# Side-chain swaps in a nanobody against a Trichonephila Pol polyprotein

The target was the retrovirus-related Pol polyprotein from transposon 412 of Trichonephila, or possibly one domain of it.

Target sequence: MLPIDISHIILREPKDKLENYQHIKQVLLQRFKLSAESFRMKFSTHQKQPDALWKDFAYELNNYLEGWLHSLKVKDFNSLKDLVLTDQLKKSFEGS

Starting nanobody, numbered sequentially rather than by an antibody scheme: QVQLVESGGGLVQAGDSLRLSCAASGLTSSLDELGWFRQAPGREREFVASISLSDGSTYGTDSVKGRFAISRDNAKNTMYLQMNSLKPEDTAVYYCAAWRIYSIDRIDFYWGQGTQVTVSS

Predicted complex (target, then binder):
């Protein structure tokens, strides 16, 4: 994960505006049903725009990957290996 | 550049209907949803309703459920909020918004200028 949450930089405003943003964020994340599949699809289908910097594209991919891992509560190397293996196996069963 | 322009606000009486429009331009493929928020004087901005750009599914907050309906005309790039059975507590500035869920910790927003809705008793 890149070390900086950019949203806090753009919210150098009074405390009540920051709290309102945090509340709105929670409502939308909960309503969006942030599932492992939602982030997996973002990760797998995200494409670089021609005018985007490669560092920004990599950062965005990492954010989606982190969302996928977080949603499945993947916290260590062994569970990551299991996720990657399982995902690859599922692709093989779906292919003919 | 994403640009959102609201219209259709005004002064109405309790029980009346009103339809808000949001003209959207410059939408990118990375955006997840369009929707409406509202803010009454001295209160926090609150979510009202949203529509998914990927599958068109809609959602509305409990306080407006059954009274407000969000819809979208893809051909015109316009989003609507049909507001029925308006109450004085619906009085607020209504903002059109577009957003991208960037990560579990960050949502990027684009906001319109807002349109005033005033409901008198």
């Amino acid at each position: 994960m890149l070390p900086i949450d950019i949203s806090h930089i753009i919210l150098r405003e009074p405390k009540d505006k920051l709290e309102n943003y945090q509340h709105i964020k929670q409502v939308l994340l909960q309503r969006f049903k942030l599932s492992a599949e939602s982030f997996r699809m973002k990760f797998s289908t995200h494409q670089k725009q021609p005018d985007a910097l490669w560092k920004d594209f990599a950062y965005e991919l990492n954010n989606y990957l982190e969302g996928w891992l977080h949603s499945l509560k993947v916290k260590d190397f062994n569970s990551l290996k299991d996720l990657v293996l399982t995902d690859q196996l599922k692709k093989s069963f779906e292919g003919s | 550049q994403v640009q959102l322009v609201e219209s259709g606000g005004g002064l109405v009486q309790a029980g009346d209907s009103l339809r808000l429009s949001c003209a959207a331009s410059g939408l990118t493929s990375s955006l997840d949803e369009l929707g409406w928020f509202r803010q009454a004087p001295g209160r926090e901005r609150e979510f009202v309703a949203s529509i998914s750009l990927s599958d068109g599914s809609t959602y509305g907050t409990d306080s407006v459920k059954g009274r407000f309906a969000i819809s979208r005309d893809n051909a015109k790039n316009t989003m609507y909020l049909q507001m029925n059975s308006l109450k004085p507590e619906d009085t607020a500035v209504y903002y059109c918004a577009a957003w991208r869920i960037y990560s579990i910790d960050r949502i990027d927003f684009y906001w319109g200028q807002g349109t005033q809705v005033t409901v008198s008793s």

All structures were modeled, and every effect on binding is a computed estimate that has not been tested experimentally.

## CDR3 along the target helices

The Arg106Lys variant probably bound the target better than the starting design, according to the model. In CDR3, Arg106 had only grazed target Tyr21 and Lys25, whereas the lysine packed against target Asn63. The binder shifted, bringing its Arg100 and Tyr102 against target Tyr64 and giving up some contacts, including a backbone hydrogen bond from its Ile101 to target Lys42. Since the charge was unchanged, the slimmer side chain may have allowed a better fit. This variant became the baseline.

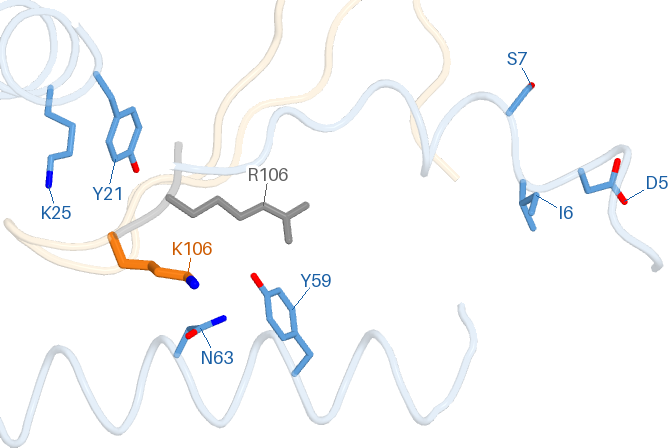
Arg106Lys is shown with the old side chain in gray, the new one in orange and target residues, including Tyr21, Lys25 and Asn63, in blue. Each close-up shows one of several predicted models, with close polar atoms joined by dashes; the text counts only contacts that most of the models share.

After Tyr102Pro, predicted binding fell far below the baseline. The CDR3 tyrosine had rested on target Glu60, Asn63 and Tyr64, and the proline variant could not be placed reliably. Proline removes the aromatic surface and the backbone NH while restricting the loop's shape, and any of these effects could have mattered.

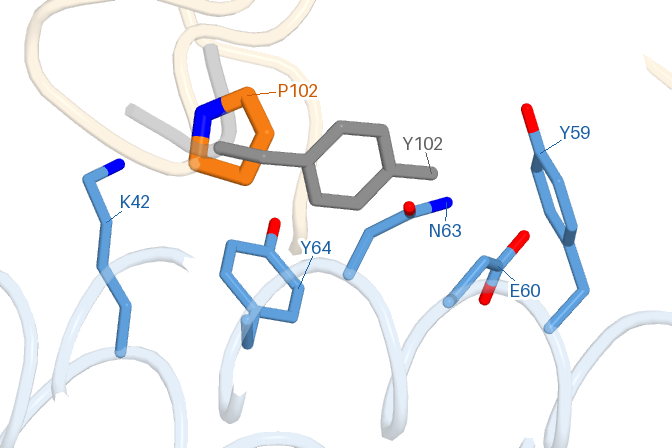
Tyr102Pro is shown with target Glu60, Asn63 and Tyr64.

In the model, Lys106His + Ile107Asn + Tyr110Ile appeared to compromise binding severely. No dependable binding mode emerged. Of these CDR3 residues, Lys106 had packed on target Asn63, and Tyr110 had only brushed target Glu60. Ile107 had lain against target Lys25 and Leu29, with a backbone hydrogen bond to Tyr21. Polar asparagine would be a poor substitute in that packing, although its effect was not separated from the others.

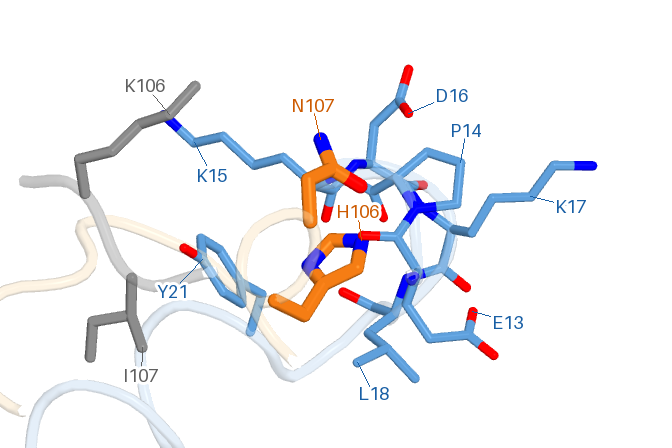
Ile107Asn and Lys106His are shown with target Lys17, Leu18 and Tyr21.

Asp32Arg + Ile101Ser + Ser103Thr left the nanobody a far weaker predicted binder. Its position on the target became uncertain. Asp32 in CDR1 had formed a salt bridge with target Lys42, which arginine would be expected to repel. In CDR3, serine removed the hydrophobic bulk that Ile101 had set against target Leu29 and Phe32, while Ser103 had made only marginal contact. Both the charge reversal and the lost packing were plausible causes.

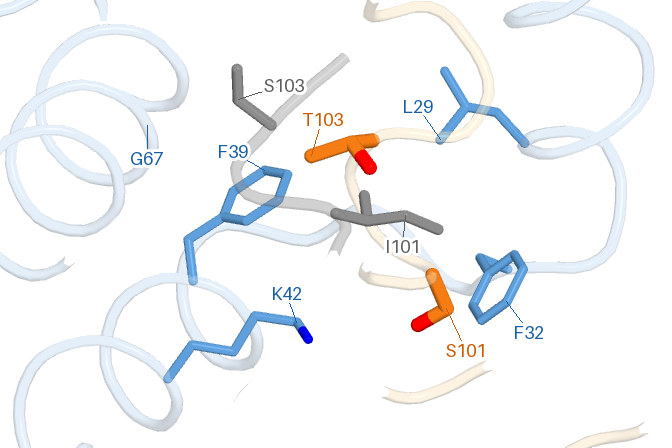
Ile101Ser and Ser103Thr are shown with target Leu29, Phe32, Phe39 and Lys42.

The Trp99Met + Tyr102Gln + Asp105Thr variant was predicted to bind much worse. The model found no convincing arrangement for it. The swaps removed aromatic rings at both ends of the stretch from CDR3 Trp99, which had packed on target Leu28, to Tyr102, which had covered target Glu60, Asn63 and Tyr64. The binder's Asp105 had bonded to target Lys25 through the backbone, as threonine could in principle do, so lost packing was the likelier, though unproven, explanation.

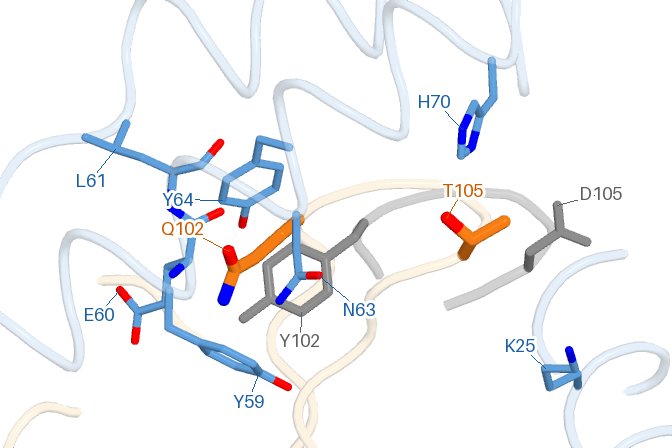
Tyr102Gln and Asp105Thr are shown with target Lys25, Glu60, Asn63 and Tyr64.

## Nonpolar and charged contacts of CDR3

With Phe109Glu, modeled binding moved sharply downward. The binder's phenylalanine had packed against target Tyr21, Ile24 and Leu28, a largely nonpolar helical face. The glutamate variant had no well-defined placement, consistent with the cost of replacing a ring with a charge where the target offered no partner for it.

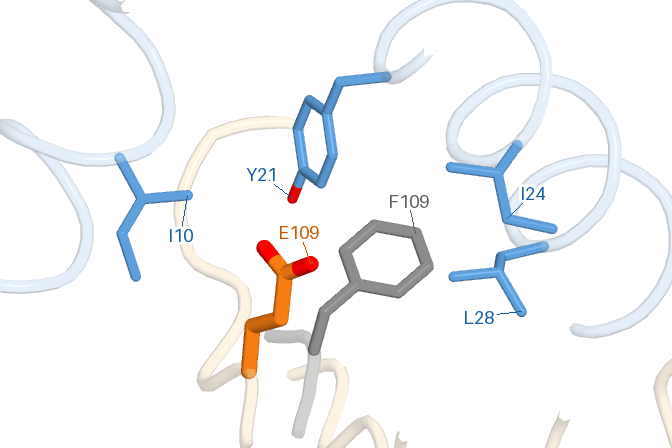
Phe109Glu is shown with target Tyr21, Ile24 and Leu28.

Arg100Trp + Tyr102Thr + Ser103Ile appeared to reduce predicted binding greatly. The binder's Arg100 had formed a salt bridge with target Glu60 and packed on Tyr64, and tryptophan could not supply that charge. Threonine removed the neighboring Tyr102 ring, while isoleucine added bulk at the lightly engaged position 103. Without a trustworthy model of the complex, the effects could not be apportioned.

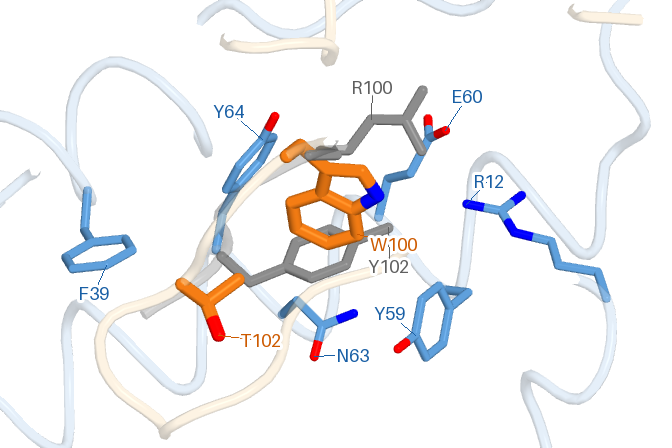
Tyr102Thr and Arg100Trp are shown with target Glu60, Asn63 and Tyr64.

Tyr102Arg made the nanobody a weaker binder in the prediction. Where the tyrosine had packed on target Glu60, Asn63 and Tyr64, arginine only skimmed target Tyr59, Asn63 and Tyr64, and formed no salt bridge with Glu60. As the binder shifted, its Ile104 gained packing on target Phe39, but its Arg100 left target Tyr64 and its Ile101 exchanged target Leu29 for Leu34. A long, charged side chain seemed poorly suited to this position.

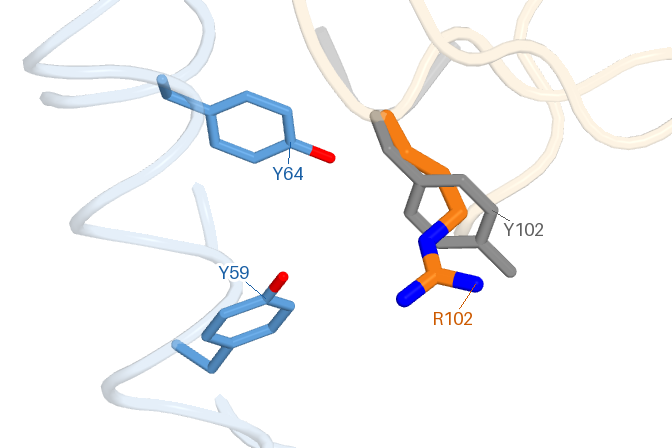
Tyr102Arg is shown with target Tyr59 and Tyr64.

The Ile101Asp variant probably bound far worse, judging by the model. The binder's isoleucine had sat against target Leu29 and Phe32, and with aspartate the complex could not be modeled with confidence. Stripping water from a carboxylate beside nonpolar residues is costly, which suggested that this position needed a hydrophobic side chain.

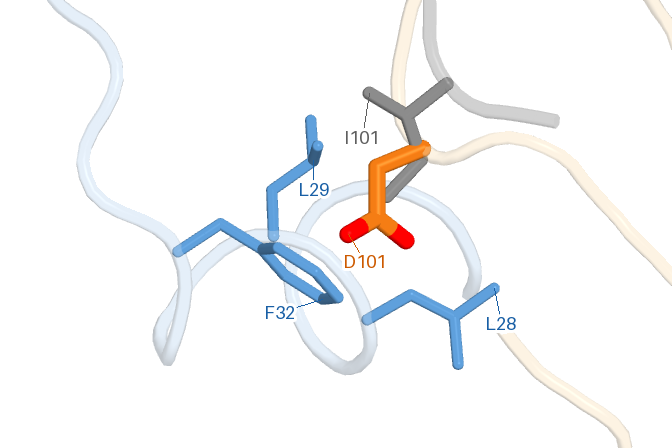
Ile101Asp is shown with target Leu28, Leu29 and Phe32.

After Tyr102Ala + Ser103Arg + Asp105Phe, predicted binding rose far above the baseline. The binder's Ala102 still packed on target Glu60 and Tyr64 and added a backbone hydrogen bond to Tyr64, so a ring was dispensable in this setting. Position 103 went from glancing contact to salt bridges with target Asp56 and Glu60, with the arginine also lying against target Tyr59. Phe105 kept the backbone hydrogen bond to target Lys25, added one to Asn63, and packed on Lys25, Phe39, Glu66, Gly67 and His70.

The binder settled differently, with its Trp99 on target Phe32 and its Ile104 on target Leu28. Its Asp32 and Glu33 lost their salt bridges to target Lys42 and Arg31. The charge pairing and broad aromatic packing plausibly outweighed those losses, but no swap could be credited alone. All three were carried forward with Lys106 as the new baseline.

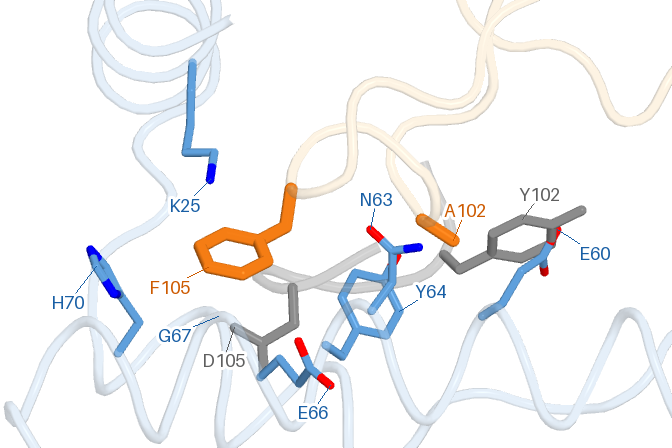
Asp105Phe and Tyr102Ala are shown with target Lys25, Glu60, Asn63, Tyr64 and His70.

## CDR2 and the neighboring loops

Ser50Leu appeared to be highly detrimental to modeled binding. The CDR2 serine had made slight contact with target Arg31, and leucine made equally little with target Leu28. Elsewhere, the binder's framework Phe37 lost its packing on target Leu28, and its Trp99 and Ile104 lost theirs on target Phe32. The added bulk may have disturbed neighboring side chains without contributing much itself.

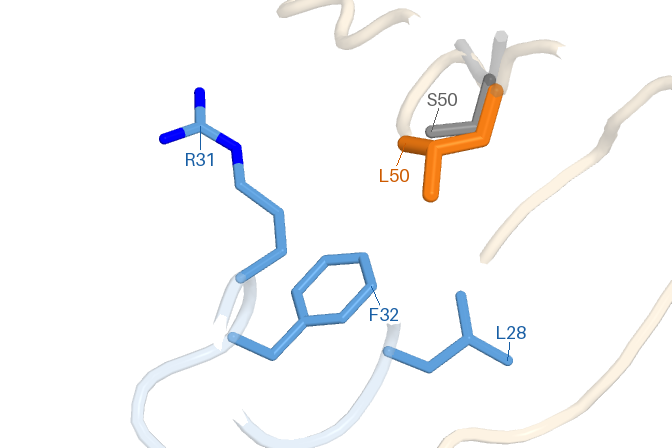
Ser50Leu is shown with target Leu28, Arg31 and Phe32.

Ala102Gln + Phe105Lys + Lys106Phe left a much weaker binder by the model's estimate. No credible placement was obtained. In the baseline, the binder's Lys106 formed a salt bridge with target Glu66 and a backbone hydrogen bond to Asn63, while packing on target Leu18, Tyr59 and Asn63. Exchanging the ring and the charge at positions 105 and 106 probably mismatched both sites, and glutamine may have crowded the approach of position 102 to target Tyr64.

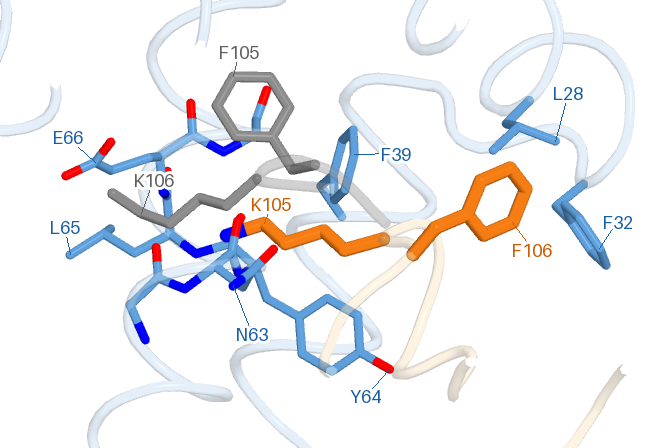
Lys106Phe and Phe105Lys are shown with target Phe39, Asn63, Glu66 and Gly67.

The Arg103Lys + Lys106Tyr + Asp108Ile variant was expected to bind far worse. Its binding mode was unresolved. Lysine preserved the charge at binder position 103 but lacked the broad guanidinium group that had engaged target Asp56 and Glu60. Tyrosine could not form the salt bridge to target Glu66, nor could the isoleucine side chain reproduce the hydrogen bond from CDR3 Asp108 to target Tyr59. Any of these polar changes may have contributed.

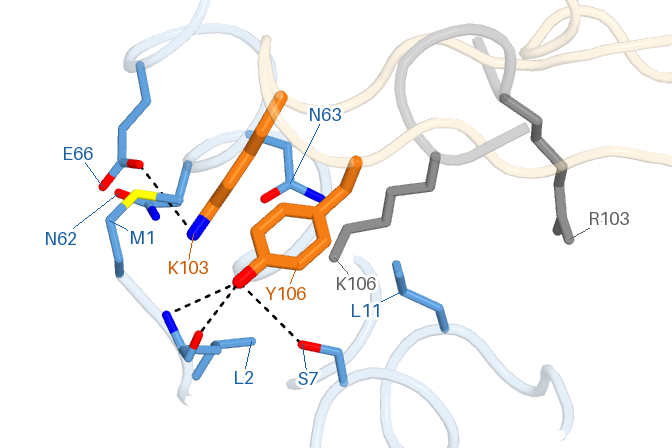
Lys106Tyr and Arg103Lys are shown with target Asn62, Asn63 and Glu66.

Phe105Gly sent predicted binding steeply downward. The model no longer positioned the binder reliably. Glycine could in principle keep the backbone hydrogen bonds to target Lys25 and Asn63, but it removed the ring that had packed against Phe39, Gly67, His70 and their neighbors, and it would make the loop more flexible. This single swap indicated that the baseline depended on Phe105.

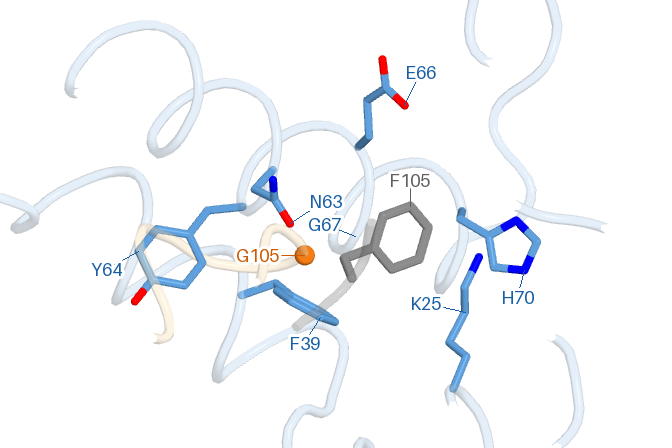
Phe105Gly is shown with target Lys25, Phe39, Gly67 and His70.

Ser30Gly + Tyr59Phe + Asp108Gln appeared, in the model, to weaken binding greatly. CDR1 position 30 had no consistent target contact before or after, and CDR2 position 59 packed on target Arg31 with either ring. The binder's Gln108 still touched target Tyr59 but lost the hydrogen bond made by aspartate. The binder shifted, regaining the salt bridge from its Glu33 to target Arg31 but losing packing on target Ile24, Leu28 and Phe32 through its Arg45, Phe37 and Trp99. The modest local changes did not fully explain so large a decline.

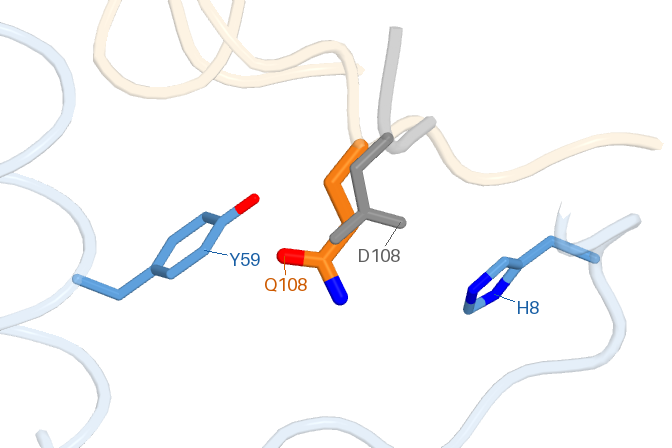
Asp108Gln is shown with target His8 and Tyr59.

Arg103Ser + Phe105Ser + Lys106Arg gave a far weaker predicted binder. Its Ser103 packed on target Asn63 in place of the salt bridges to Asp56 and Glu60, and its Ser105 retained only the backbone hydrogen bond to target Lys25. Arg106 scarcely reached target Tyr59 and Asn63 and did not pair with Glu66. The binder shifted and recovered the salt bridge from its Asp32 to target Lys42, which apparently could not make up for the lost CDR3 contacts.

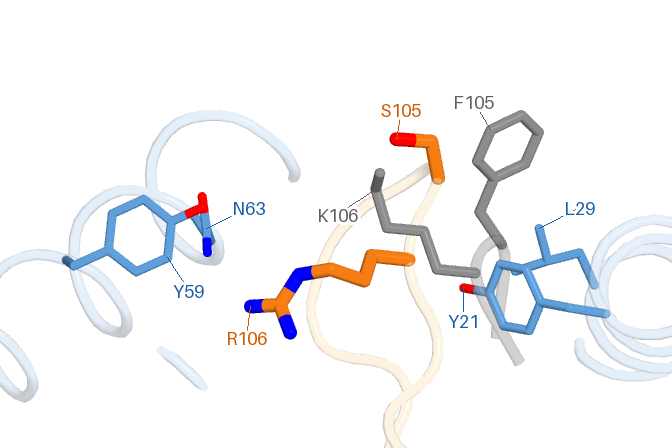
Phe105Ser and Lys106Arg are shown with target Tyr21, Leu29, Tyr59 and Asn63.

## The whole interface

The best design carried Tyr102Ala + Ser103Arg + Asp105Phe + Lys106Arg's reverse, Arg106Lys. It was predicted to bind far better than the starting nanobody, and its interface was modeled with moderate confidence.

Final nanobody sequence: QVQLVESGGGLVQAGDSLRLSCAASGLTSSLDELGWFRQAPGREREFVASISLSDGSTYGTDSVKGRFAISRDNAKNTMYLQMNSLKPEDTAVYYCAAWRIARIFKIDFYWGQGTQVTVSS

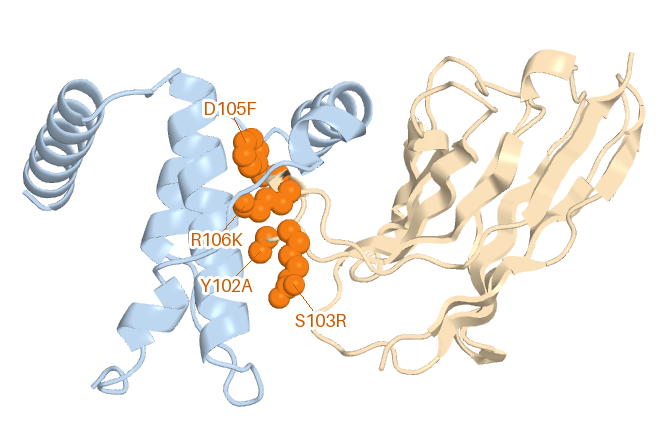
The final complex is shown with the target in pale blue, the binder in pale orange and the side chains that differ from the start as orange spheres.

The predictions favored hydrophobic cover for target Ile24, Leu28 and Phe32, supplied by the binder's framework Phe37 and Phe47 and its CDR3 Trp99, Ile101, Ile104, Ile107 and Phe109. They also favored phenylalanine at binder position 105, against target Phe39, Gly67 and His70. The target's acidic Asp56, Glu60 and Glu66 were matched by the binder's Arg100, Arg103 and Lys106, with its Asp108 hydrogen-bonded to target Tyr59. A small alanine at binder position 102 suited this arrangement, although the evidence for it, as for positions 100, 103 and 108, came from combined swaps.

The predictions disfavored acidic side chains at binder positions 101 and 109, proline or arginine at 102, glycine at 105 and a bulky leucine at 50. Salt bridges from CDR1 appeared expendable when CDR3 covered the target's nonpolar surface and paired with its acidic residues.